A small patch of protein surface can ask for several kinds of chemistry at once. On the UPF0235 protein KDK74_05485 from Opitutaceae, the site considered here mixes nonpolar side chains and accessible backbone with acidic and basic residues, so a binder must cover the oily parts without stranding the polar ones. The binder is an antibody Fv. All structures and outcomes described here are model predictions, and none comes from experiment.

Target sequence: MNSCLITIKAVPNAARSEIIGWMGDVLKVRLKAPPVDGKANAELCRFLAATLGLPKSAVTLATGGSSREKRVRIEDLTLDEVHRQITRP

Starting Fv: VH: EVQLQQSGAELVRPGALVKLSCKASGFTDSDYQIHWVKQRPEQGLELIGWIVMEYEYPIYDPKFQDKASITADTSSNTAYLQLSSLTSEDTAVYYCARRTPKGIDYWGQGTTLTVSS VL: DIKMTQSPSSMSASLGESVTITCKASRDLSSKLSWYQQKPWKSPKTLIYYANNLHDGVPSRFSGSGSGQDYSLTISSLESDDTATYYCLQSSSIPWTFGSGTKLELK

Numbering is sequential along each chain. Binder residues are marked heavy or light, and all others belong to the target.

At the start, heavy Tyr55 and heavy Tyr57 of CDR-H2 lie against Phe47 and its surroundings, while heavy Gln33 hydrogen-bonds to the backbone of Ala50 and Thr51. The light chain meets a helical stretch bearing Glu81, Arg84 and Gln85. Each step is compared with the incumbent, the best design so far.

The first step combines heavy Tyr55Gln, light Ser91Thr and light Trp96His, and is predicted to bind far worse. In the incumbent, heavy Tyr55 rests against Ser17, Glu43, Phe47 and Ala50 and hydrogen-bonds to Arg46 and the Phe47 backbone. Light Ser91 bonds to Gln85 through its backbone, and light Trp96 has no lasting contact. The variant cannot be placed reliably. Loss of the aromatic ring on Phe47 is a plausible cause, but is not isolated.

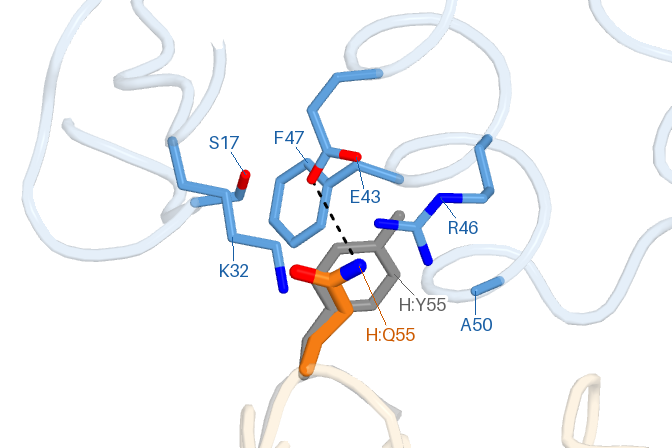
Heavy Tyr55Gln is shown with the old side chain gray, the new one orange, and target residues including Arg46 and Phe47 blue. Dashes in these pictures mark polar contacts in a single prediction; the description keeps to bonds found in a majority of the models.

Heavy Tyr55Val, heavy Tyr57Phe and light Ser92Gln together come out far behind in the prediction. Heavy Tyr57 had covered Phe47 and the strand residues Glu18 and Ile19, whereas light Ser92 only grazed the target. No dependable binding geometry emerges, perhaps because both rings on Phe47 are altered at once.

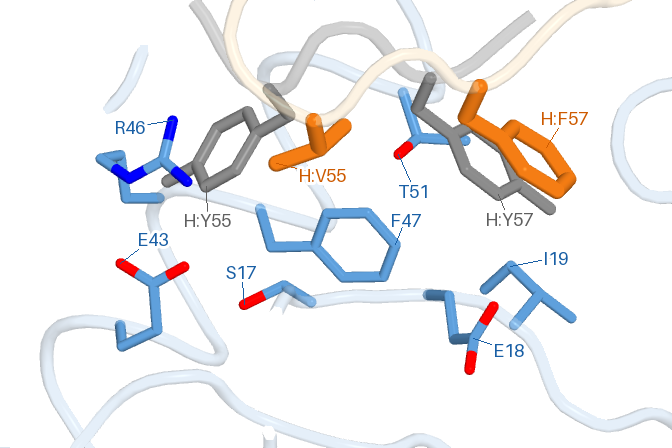
Heavy Tyr55Val and heavy Tyr57Phe appear with target Ile19, Arg46 and Phe47.

The combination of heavy Tyr57Arg, light Asp28Glu and light Ser93His is predicted to be strongly deleterious. Light Ser93 had leaned on Arg84, and light Asp28 had no stable partner. The new contacts are uncertain, although a charge beside nonpolar Ile19 and Phe47 could be costly.

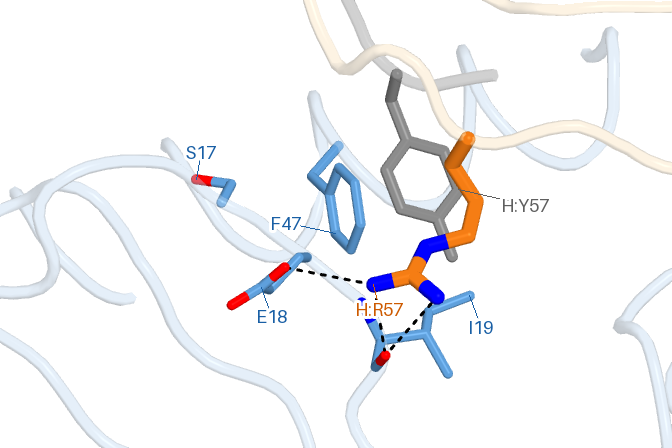
Heavy Tyr57Arg is drawn with target Ser17, Glu18, Ile19 and Phe47.

Heavy Asp31Glu, in CDR-H1, is predicted to be neutral. The aspartate lies against Lys56, which the longer glutamate merely brushes. Keeping the charge while extending its reach apparently offers little, and the starting design remains the incumbent.

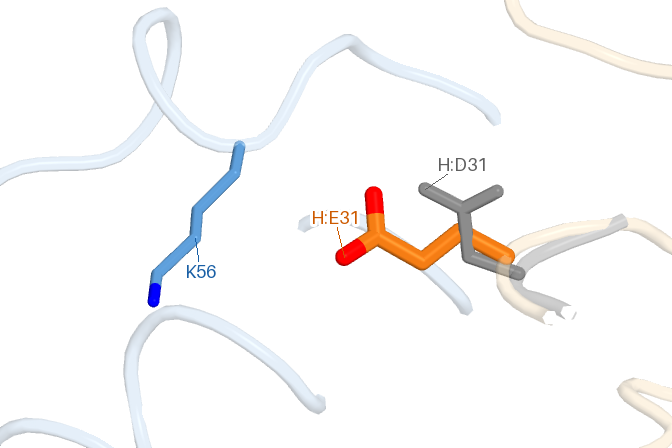
Heavy Asp31Glu is shown beside target Lys56.

Light Ser91Leu, in CDR-L3, comes out level in the prediction and is not kept. Its backbone hydrogen bond to Gln85 disappears, as does the salt bridge from light Lys32 to Glu81. New packing of heavy Val52 on Thr51 and heavy Ile59 on Gln85 may compensate.

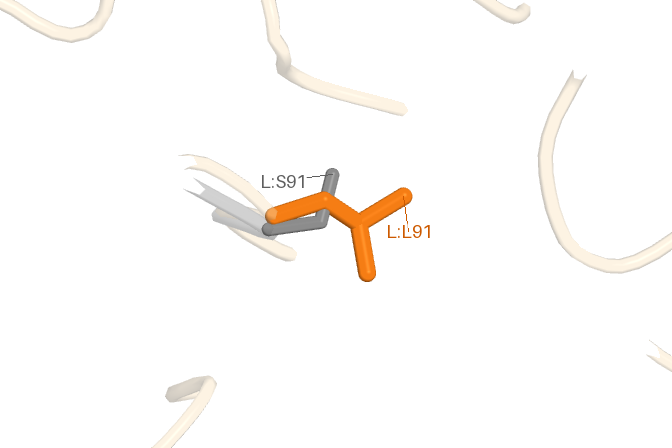
Light Ser91Leu is shown with the old binder laid onto the new pose and no target residue near enough to draw.

Heavy Tyr55Phe is predicted to be beneficial and becomes the incumbent. Removing the hydroxyl removes the hydrogen bonds to Arg46 and the Phe47 backbone, yet the ring stays against Ser17, Phe47 and Ala50 and now lies along Arg46. This suggests that the ring matters more than the hydroxyl, whose bonds must repay the cost of leaving water. Elsewhere, heavy Trp50 and heavy Ile59 reach Gln85, and Glu81 trades its salt bridge with light Lys32 for a hydrogen bond from light Ser93.

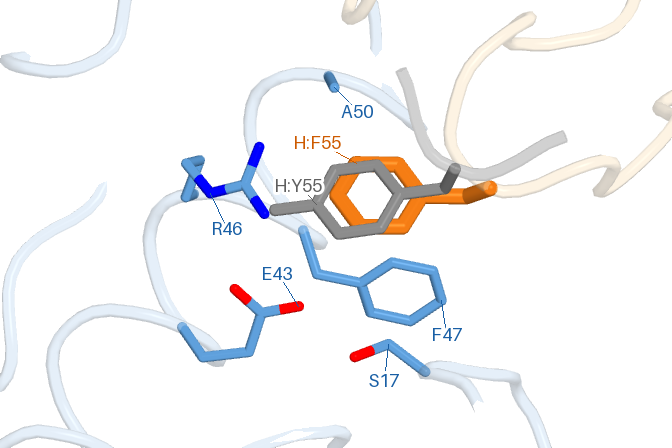
Heavy Tyr55Phe appears among target Ser17, Glu43, Arg46, Phe47 and Ala50.

Heavy Phe55Pro, heavy Tyr57Phe and light Ile94Thr are jointly predicted to destabilize the complex severely. Light Ile94 had rested on Gln85, with a backbone hydrogen bond to Glu81. The variant has no trustworthy placement. Proline both removes the aromatic face and constrains the loop, making it a reasonable suspect, though the other mutations may contribute.

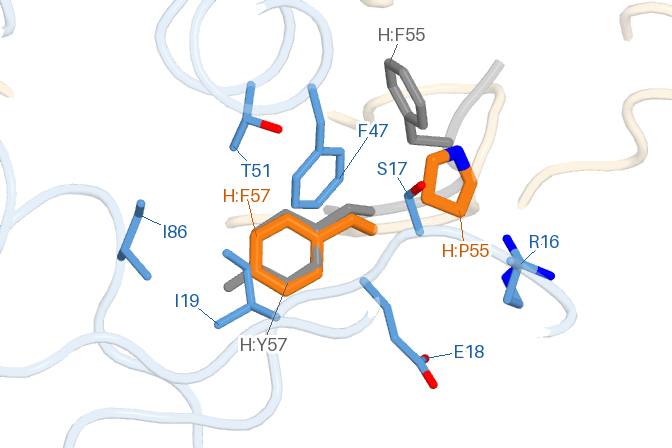
Heavy Phe55Pro and heavy Tyr57Phe, laid onto the earlier design's pose, appear with target Ile19, Phe47 and Thr51.

Light Ser93Lys alone is far inferior by the score. The serine hydrogen-bonds to both Glu81 and Arg84, whereas lysine forms a salt bridge with Glu81 and lets go of Arg84. Light Lys32 gains a bridge to Asp76, but light Ile94 loses its backbone bond to Glu81 and heavy Trp50 leaves Gln85. Repulsion from Arg84 and the disturbed neighbors may outweigh the new ion pairs.

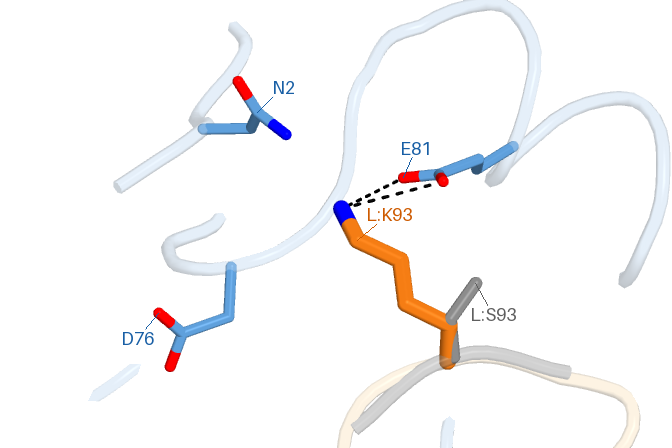
Light Ser93Lys, with the old binder laid onto the new pose, is drawn with target Asn2, Asp76 and Glu81.

With heavy Arg99Leu, in CDR-H3, the Fv is predicted to bind much worse. The arginine only skims Gly53, yet without it no reliable arrangement is found. Its target contacts do not explain the loss.

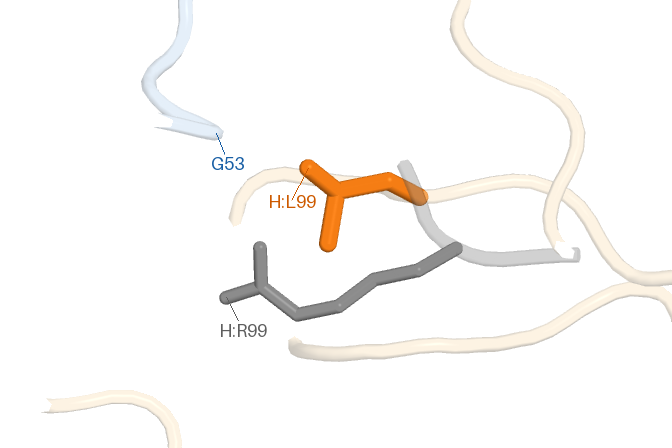
Heavy Arg99Leu is shown near target Gly53.

Heavy Asp31Tyr, heavy Gly103Ala and light Ser93Glu come out ahead in the prediction, and all are carried forward. Where heavy Asp31 made only glancing contact, tyrosine lies against Arg46, Ala49, Ala50 and Lys56 and hydrogen-bonds to the backbone of Ala50 and Leu54. Light Glu93 replaces the serine's hydrogen bonds with packing and a salt bridge to Arg84. Heavy position 103 has no steady contact before or after, and heavy Glu56 loses its bridge to Arg16. The broader coverage and the matched charge are both plausible contributors, but this step cannot apportion credit.

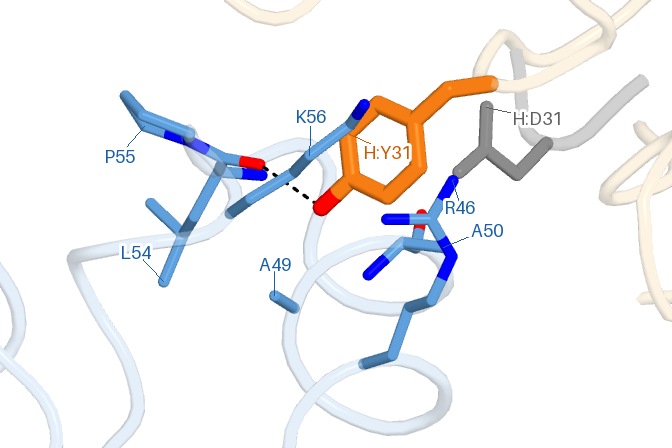
Heavy Asp31Tyr appears with target Arg46, Ala49, Ala50, Leu54 and Lys56.

Heavy Arg99Gly is predicted to be highly deleterious. The arginine's faint contacts with Leu52 and Gly53 vanish, and heavy Tyr31 loses its packing on Arg46 and Ala49 and its bond to the Ala50 backbone. New light-chain hydrogen bonds to Glu81 and Gln85 do not compensate. Since leucine also fares badly here, the arginine may support the shape of the surrounding loops.

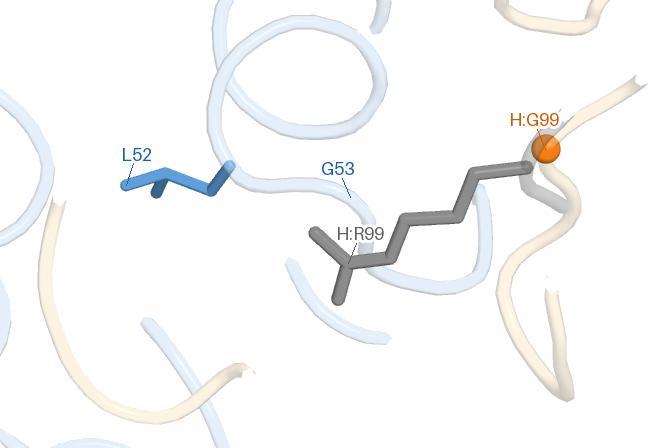
Heavy Arg99Gly is drawn with target Leu52 and Gly53.

A step joining heavy Tyr57Asp, light Lys32Leu and light Ser92Gly is greatly inferior by the score. It removes a ring spanning Glu18, Ile19, Phe47 and Thr51, a lysine that again pairs with Glu81, and a serine at the fringe of Arg84 and Gln85. With the variant's position unresolved, lost packing, lost charge pairing and added flexibility all remain candidate causes.

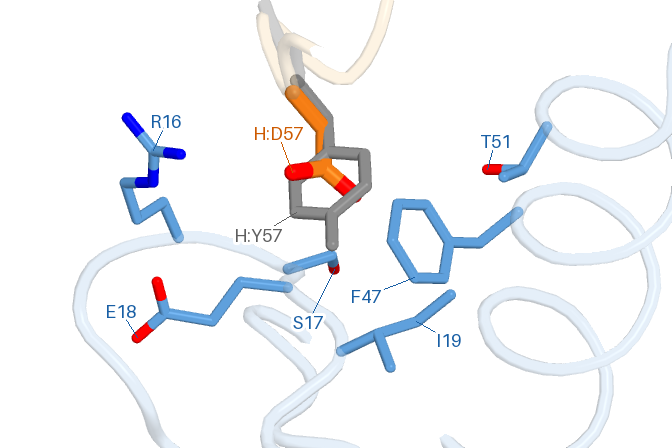
Heavy Tyr57Asp, laid onto the earlier design's pose, appears with target Glu18, Ile19, Phe47 and Thr51.

Heavy Phe55Met, heavy Pro101Tyr and light Lys32Asn fall far behind in the prediction. Heavy Pro101 had fitted against the loop of Gly53, Leu54 and Pro55, where tyrosine may be too bulky. The heavy Phe55 ring and the charge facing Glu81 go too, and no credible complex is available to separate these effects.

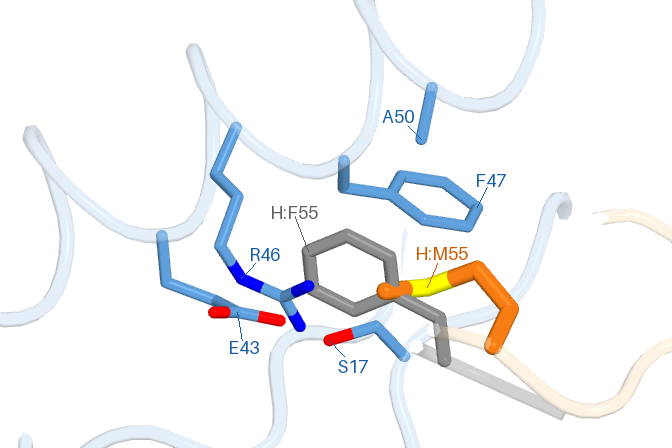
Heavy Phe55Met is shown with target Glu43, Arg46, Phe47 and Ala50.

Light Ser30Arg, in CDR-L1, is predicted to stabilize the complex and joins the incumbent. Serine scarcely reaches Glu81. Arginine lies against Asn2 and Glu81, forms a salt bridge with the latter and hydrogen-bonds to the Asp76 backbone. Its length and positive charge appear well suited to this acidic patch.

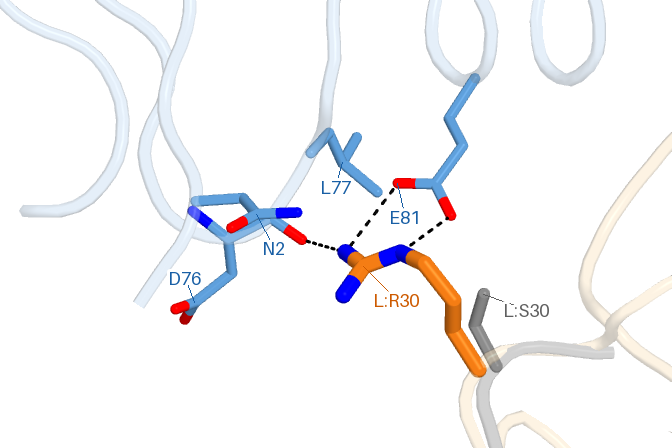
Light Ser30Arg appears with target Asn2, Asp76, Leu77 and Glu81.

Light Asn53Lys, in CDR-L2, leaves predicted binding about the same and is not adopted. Neither side chain holds a contact with the target, so the added charge presumably has nothing to act on.

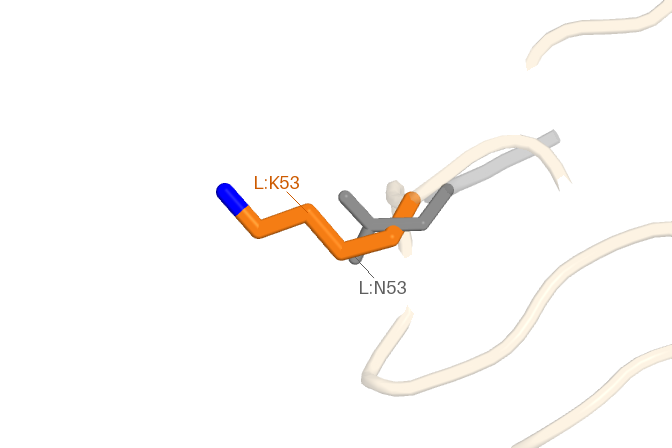
Light Asn53Lys is shown with no target residue close enough to draw.

Heavy Tyr57Leu is predicted to bind far worse. Leucine keeps contact with Phe47 and Thr51 but gives up Glu18 and Ile19, and the backbone bonds from light Ser91 and light Ser92 to Gln85 are lost. Nonpolar character alone seems insufficient: the position probably needs to span both helix and strand.

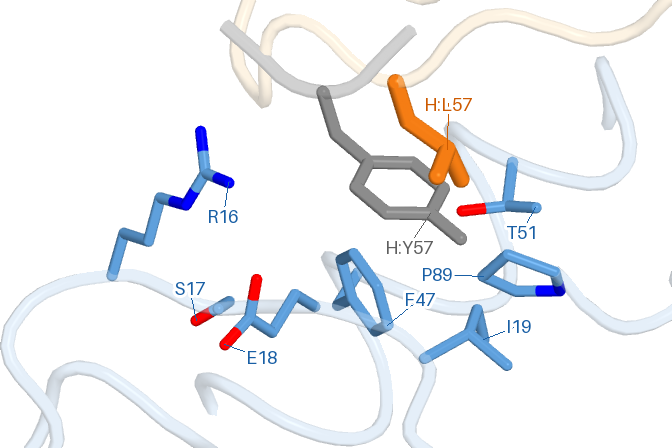
Heavy Tyr57Leu is drawn with target Glu18, Ile19, Phe47 and Thr51.

The best design carries heavy Asp31Tyr, heavy Tyr55Phe, heavy Gly103Ala, light Ser30Arg and light Ser93Glu. It is predicted to bind far better than the start, with a confidently modelled interface.

Final Fv: VH: EVQLQQSGAELVRPGALVKLSCKASGFTDSYYQIHWVKQRPEQGLELIGWIVMEFEYPIYDPKFQDKASITADTSSNTAYLQLSSLTSEDTAVYYCARRTPKAIDYWGQGTTLTVSS VL: DIKMTQSPSSMSASLGESVTITCKASRDLRSKLSWYQQKPWKSPKTLIYYANNLHDGVPSRFSGSGSGQDYSLTISSLESDDTATYYCLQSSEIPWTFGSGTKLELK

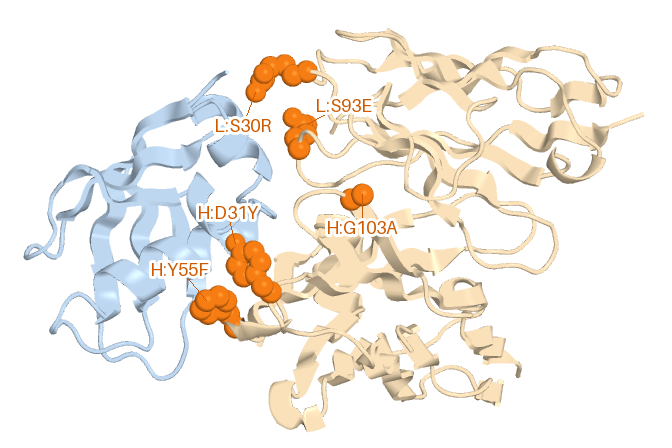
The whole final complex shows the target in pale blue, the binder in pale orange, and side chains that differ from the start as orange spheres.

Against this target, the predictions favor aromatic coverage from the heavy chain: phenylalanine at heavy 55 over Arg46, Phe47 and Ala50, and tyrosine at heavy 57 reaching from Phe47 to Ile19. Tyrosine at heavy 31 adds packing and bonds to target backbone, though it is tested only in combination. Heavy Gln33, heavy Glu54 and heavy Pro101 complete this side with backbone recognition, a salt bridge to Arg46 and loop packing, respectively.

From the light chain, the predictions favor matched charges: arginine at light 30 and lysine at light 32 toward Glu81, and glutamate at light 93 toward Arg84, with only the arginine's benefit isolated. The backbone of light 91, 92 and 94 holds Gln85 and Arg84. The predictions disfavor lysine at light 93 and the replacement of heavy Arg99, however little it touches. Every variant lacking an aromatic ring at heavy 55 or heavy 57 also falls far behind, although most carry other mutations as well.